# Fitting a nanobody to the helices of a DUF507 protein

The target was a DUF507 domain-containing protein from an Acidobacteriota bacterium, and the sequence used may represent just one domain of it.

Target sequence: MRLTSDEIEFLSRKIVKTLVAEGKLEVDSQPRVMGDIMKVITDEMSVEDRLNEEVRAVLMQHAAEMERSNMSYTDMFKMLKKKMAKEKGIIL

The binder was a nanobody of 126 residues, numbered here sequentially along the chain rather than by an antibody scheme.

Starting nanobody: QVQLQESGGGLVQAGGSLRLSCAASGGTDSIDIMAWFRQAPGKAREFAAGILVDDNDADYEDSVKGRFTISRDNAKNTMYLQMNSLKPEDTAVYYCAAIELHKDPSGRFTYFDLYWGKGTQVTVSS

The two are predicted to dock like this:
């Protein structure tokens, strides 16, 4: 499931506010830590997009075979993505 | 050359169970994914269940979730499909498939090889 920019900001803000309320983060550090959290989440979303592109490229090499076998590539996308993610150490 | 042999198909009444087997031989060390596809008369060949060879992680098409269980015996290079609570709409030829993924020297995935068995008929009567 993909997160929007607004959802990333909301989650990051909630995490930081909780840490401040619990005394685990100083108020002066709040803007910096929030920015760091948002960057980490955004970078993880970019990794999945690149993985999706790689899975699609592999499937496209087989478009003619799929037509001859009367088989849907969509059915294979999930399994290929799962295997490729595990090989690359990507958590989905 | 990878070779796949299905067995265990047959005729069963609705509500019954069958267990399909797929034995793999010939160059099986490179197989990354094994799967069951099925083809009902006049329809496309469709994914039913798949399993990752390395860790047996499985995935299922929605219409078979909870009724079908895919598994593997590492020592025998054999994949199984346990089919419970069978319905007439499960009637199809069931095909074993094996997938070998390929990478270039930089580690980027480039293509796969796809191997098919000959299929085994499953018929579920009312």

The site on the target spanned a helical stretch from E53 to H62, a loop from N70 to Y73, and a second helical stretch from D75 to K88. That second stretch mixed the greasy side chains of M76, M79, L80 and M84 with several lysines, including K82, K83 and K86.

Every structure and effect described here came from computation, not measurement. At each step, a script mutated the best design so far, called the parent, and the mutations were carried forward only if the result outranked it.

## CDR1 and the lysine-rich helix

The first step, D32Y, was predicted to be strongly unfavorable for binding. In the parent, this CDR1 aspartate lay against the target's K83 and formed a salt bridge with it, although it also sat near the like charge of E87. The tyrosine variant could not be placed on the target with any confidence. Losing the charge while adding a bulky ring may have been responsible, but there was no reliable structure to check.

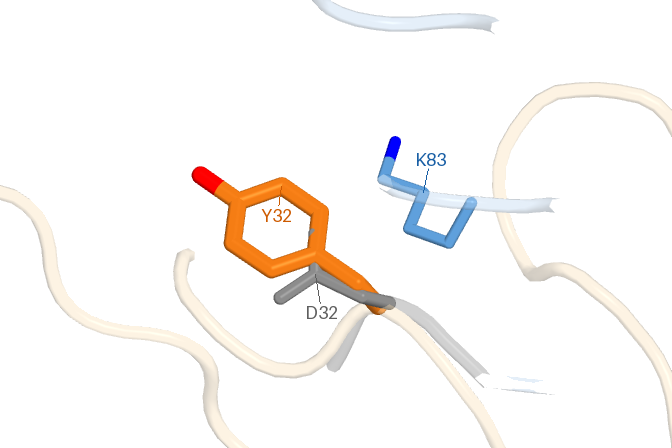
D32Y beside the target's K83, with the old side chain in gray, the new one in orange and the target's residues in blue. Here and below, any dashes link polar atoms that lie close in one sampled model; the text follows the consensus of the predictions, so the two can differ.

The binder bearing I33L was predicted to engage the target about as tightly as the parent. The neighboring CDR1 isoleucine had rested on the target's M79, L80 and K83. Leucine kept M79 and K83 but let go of L80, which suggested that a hydrophobic side chain of the same size could serve with a different branching pattern. With no gain, I33 stayed.

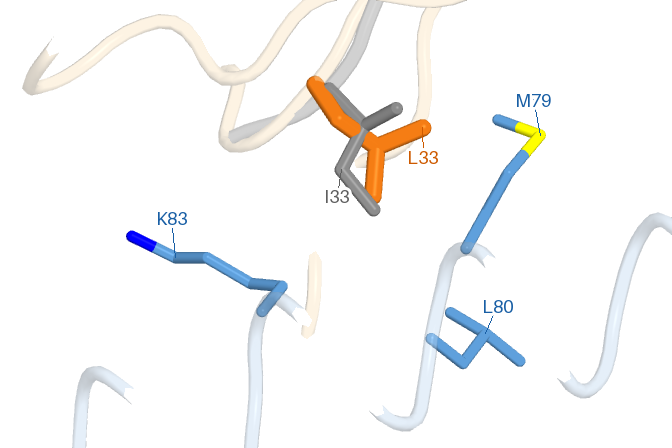
I33L with the target's M79, L80 and K83.

With I33V and T110S applied together, predicted binding went down. The shorter valine reached only K83, giving up M79 and L80. In CDR3, serine grazed the target's V58 and Q61 just as threonine had, while the binder's R108 came off the target's E54. The lost hydrophobic contact looked the likelier cause, though neither mutation was tested alone.

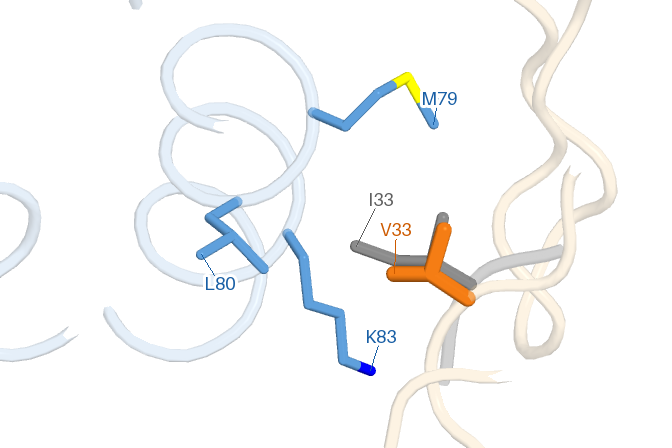
I33V with the target's M79, L80 and K83.

## CDR3 and the acidic residues of CDR2

The call on F112K was unfavorable for predicted binding. This CDR3 phenylalanine had bridged the two helical stretches, touching the target's V58, H62 and L80, with a backbone hydrogen bond to H62. Lysine held no lasting contact. The binder's T110 and Y111 picked up the target's Q61, but R108 and F109 no longer leaned on E54. A flexible, charged chain was probably a poor substitute for a ring in this largely nonpolar spot.

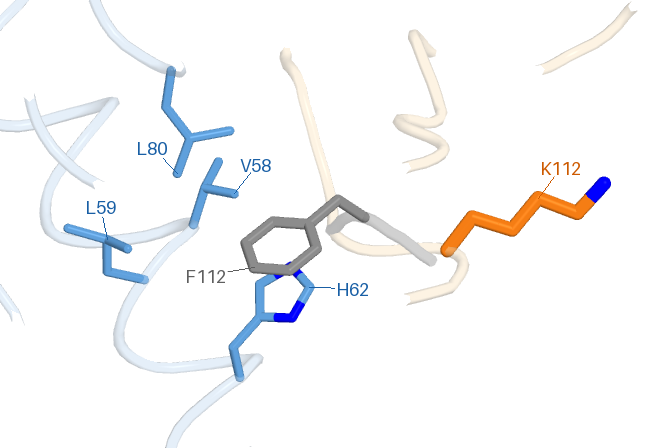
F112K among the target's V58, L59, H62 and L80.

The binder carrying D32T and D59N was modelled to hold the target less tightly than the parent. Threonine still touched the target's K83 but could not form the salt bridge. In CDR2, position 59 traded its contact with M79 for contact and a hydrogen bond with K82, and the binder's I33 slipped off L80. Removing two acids from a binder facing so many lysines plausibly hurt, but the cost could not be divided between them.

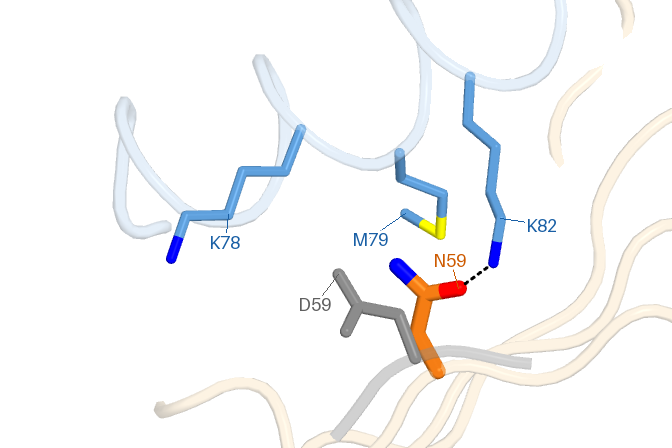
D59N with the target's K78, M79 and K82.

When D54A was applied, expected binding stayed flat. This CDR2 aspartate had formed its own salt bridge with the target's K83, which alanine only brushed. The bridge therefore seemed dispensable, perhaps because the binder's D32 could pair with the same lysine. Exposed salt bridges often contribute little, since water competes for both partners.

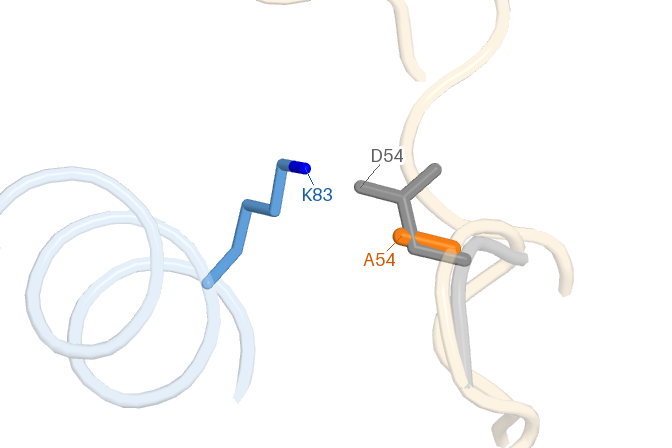
D54A beside the target's K83.

F112R came out as unfavorable in the prediction. Arginine made only glancing contact with the target's H62, in place of the ring's contacts with V58, H62 and L80 and the backbone hydrogen bond. The binder's R108 also lost E54. Two positively charged replacements had now fared alike, supporting the idea that this position needed hydrophobic bulk.

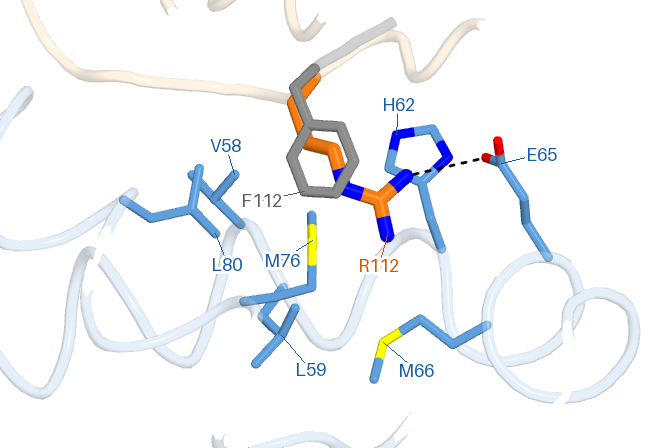
F112R among target residues including V58, H62, M76 and L80.

With D54N and L114I, the binder was predicted to grip about as tightly as the parent. Asparagine gave up the salt bridge and merely skimmed the target's K83, echoing the alanine result. Near the end of CDR3, leucine had lain against the target's E65, whereas isoleucine hardly reached it. Neither contact appeared essential, and neither mutation was kept.

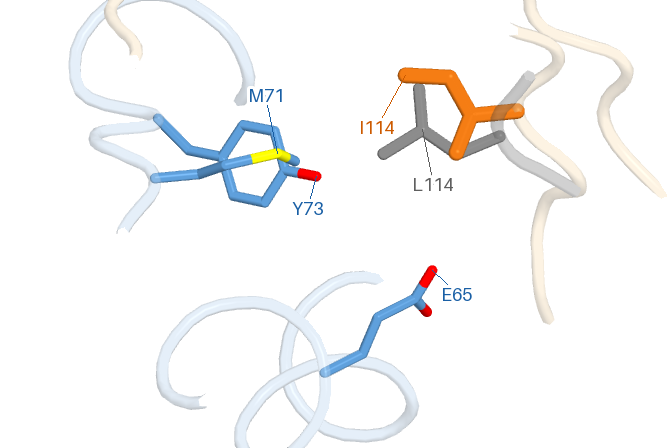
L114I with the target's E65, M71 and Y73.

Applying D55R left computed binding about level. The CDR2 aspartate had formed a salt bridge with the target's K86, and arginine lay along that lysine with the two positive charges close together. Elsewhere, the binder's L101 gained contact with M84. That gain may have offset the repulsion, or the original bridge may have been worth little. The parent kept D55.

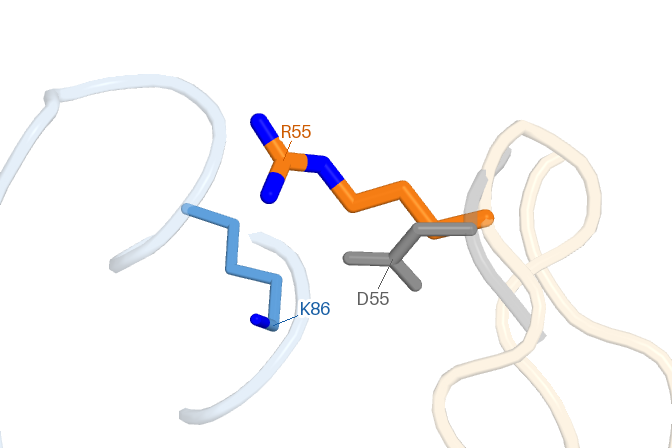
D55R beside the target's K86.

## The hydrophobic face from M76 to M84

F109Y was predicted to be unfavorable. The CDR3 phenylalanine had nestled among the target's E54, M84, E87 and K88. Tyrosine kept the backbone hydrogen bond to E54 and the contacts with M84 and E87, but no longer sat against E54 or K88. Farther away, the binder's A44 lost the target's N70, and L114 lost E65. The added hydroxyl may have been hard to accommodate without nudging the whole binder.

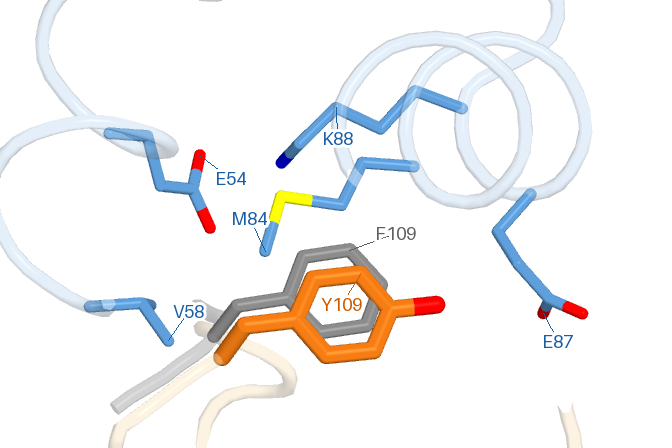
F109Y among the target's E54, V58, M84, E87 and K88.

The binder bearing I33Y was expected to engage far less tightly than the parent. Isoleucine had fitted against the target's M79, L80 and K83, but tyrosine yielded no trustworthy bound structure. Given that leucine had been tolerated, a reasonable inference was that the space suited a medium aliphatic chain and could not take a large polar ring.

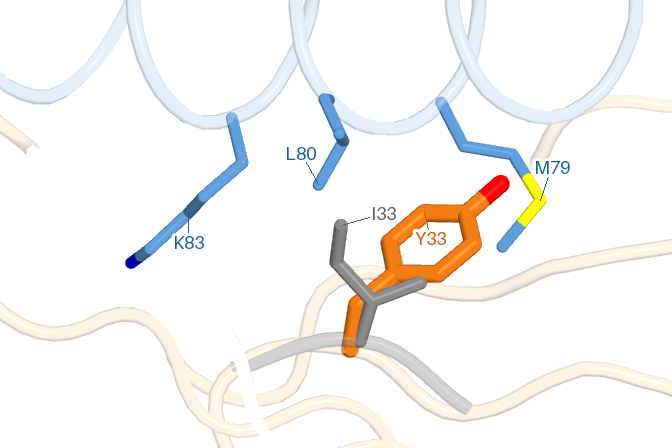
I33Y with the target's M79, L80 and K83.

With I99Q, predicted binding went up. Isoleucine, at the start of CDR3, had pressed against the target's M76, while glutamine only grazed M76 and L80. That local change did not explain the improvement. The new contacts were elsewhere: the binder's R45 met M71, D59 met K82, and Y60 made a backbone hydrogen bond to K78, although R108 left E54. The I99Q design became the parent.

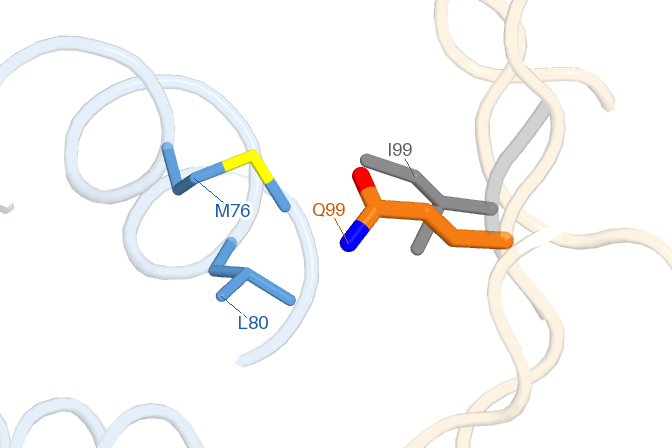
I99Q with the target's M76 and L80.

## CDR3 between the helices and the loop

The prediction for L114A was favorable. In the new parent, leucine touched the target's E65 and M76, whereas alanine just skimmed Y73. The binder's framework residue F37 moved from M71 to Y73, and I33 gained M76 while leaving K83. There were apparent costs too, as F47 lost a backbone hydrogen bond to D75 and D32 came close to E87. Trimming the side chain may have let the surfaces settle together differently, which the equally bulky isoleucine would not have allowed. L114A joined I99Q in the parent.

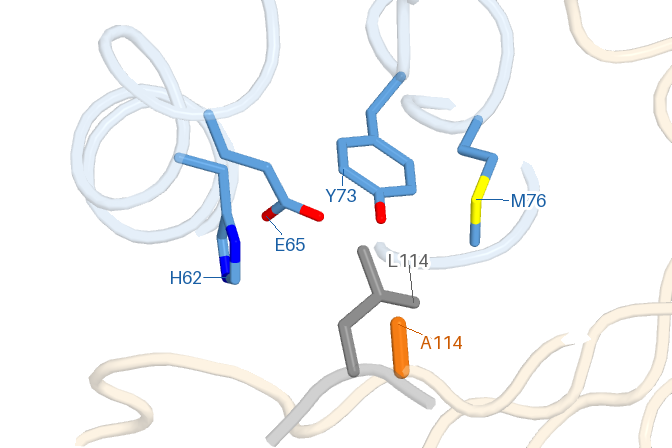
L114A with the target's H62, E65, Y73 and M76.

The binder with Y111E was modelled to bind far less tightly than this parent. The CDR3 tyrosine had rested on the target's Q61, and glutamate made only faint contact with V58 and Q61. The recently gained contacts of I33 with M76 and F37 with Y73 disappeared, as did a backbone hydrogen bond between the binder's R45 and the target's S72. I33 regained K83 and F47 its bond to D75, but the binder's D54 now sat near the like-charged E87. The ring may have helped hold CDR3 in place.

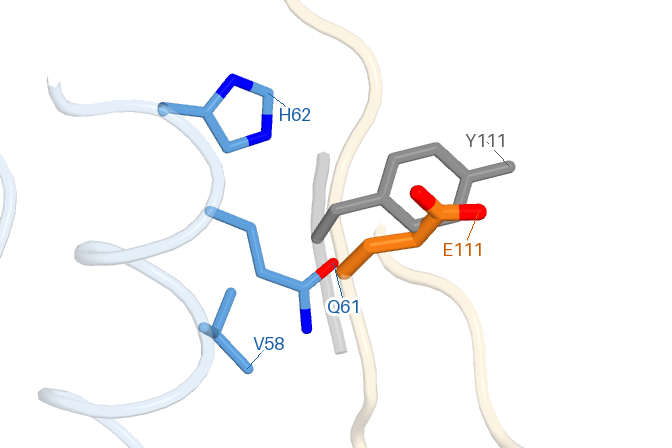
Y111E with the target's V58, Q61 and H62.

When L101V was applied, predicted binding fell sharply. Both leucine and valine touched the target's L80, so contacts at this CDR3 position did not account for the drop. Again, I33 left M76 for K83, F37 returned from Y73 to M71, and the binder's D54 approached E87, while D32 moved away from it. Leucine's extra reach may have supported the parent's seating.

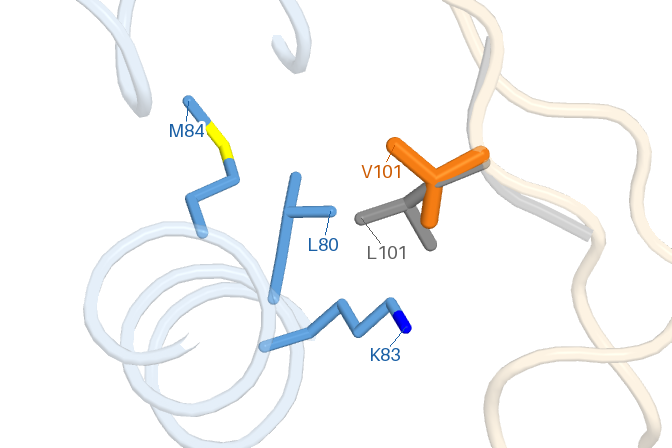
L101V with the target's L80, K83 and M84.

D54E and Y111P together were predicted to be strongly unfavorable. Glutamate preserved the salt bridge to the target's K83, but proline lay against H62 and M66 instead of Q61, and the binder shifted on the target. Its D32 lost K83 entirely, despite new contacts between F37 and D75, R45 and N70, and D57 and K86. Proline, which restricts the backbone, was the likelier culprit, since position 54 had tolerated other changes and 111 had not.

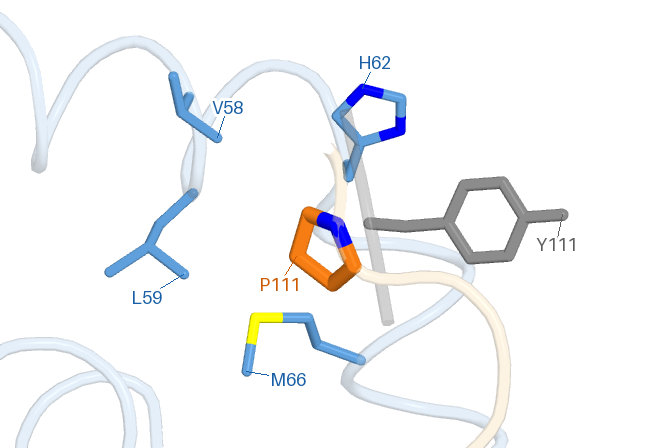
Y111P with the target's V58, L59, H62 and M66, with the old binder laid onto the new pose.

The binder bearing D54E and Q99I was predicted to engage the target more tightly than the parent. Glutamate again kept the K83 salt bridge, and the restored isoleucine lay against M76, as glutamine did in this parent. The binder's A44 gained the target's M71, D57 gained contact with K86, and L101 reached K83. I33 lost M76, while D32 moved clear of E87. Neither mutation could be credited alone, but the result hinted that glutamine's earlier advantage depended on its surroundings. Both were kept.

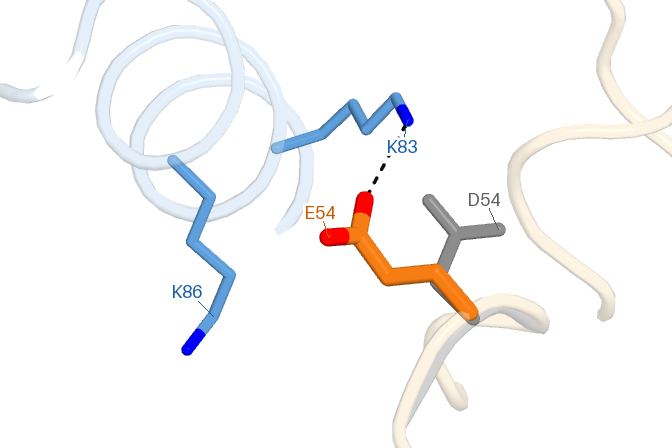
D54E with the target's K83 and K86.

## What this target wants from a binder

That design was the best overall. With position 99 back to isoleucine, it differed from the start only by D54E and L114A, yet it ranked far better and had a confidently predicted interface.

Final nanobody: QVQLQESGGGLVQAGGSLRLSCAASGGTDSIDIMAWFRQAPGKAREFAAGILVEDNDADYEDSVKGRFTISRDNAKNTMYLQMNSLKPEDTAVYYCAAIELHKDPSGRFTYFDAYWGKGTQVTVSS

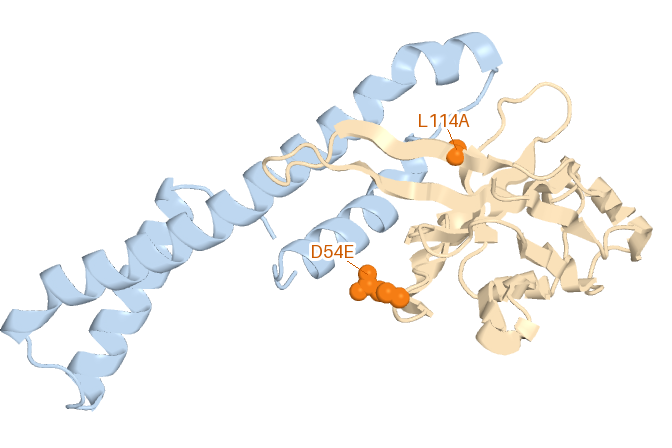
The final complex, with the target in pale blue, the binder in pale orange and the side chains that differ from the start as orange spheres.

The predictions favored hydrophobic side chains of well-matched size against the target's helices. On the binder, that meant phenylalanine at 112 against V58, H62, Y73, M76 and L80, phenylalanine at 109 by M84, leucine at 101 on L80, tyrosine at 111 on Q61, and isoleucine or leucine at 33 by M79. A small residue was preferred at 114, near where the framework's F37 and W116 met the target's Y73. Position 99 had no fixed preference between isoleucine and glutamine.

Around that core, the favored design faced the target's K82, K83 and K86 with acidic residues. D32 looked the most worth keeping, while positions 54 and 55 could each lose a salt bridge with little predicted effect. The changes to avoid, by these predictions, were tyrosine at 32, 33 or 109, a positive charge at 112, valine at 101 and probably at 33, and glutamate or probably proline at 111.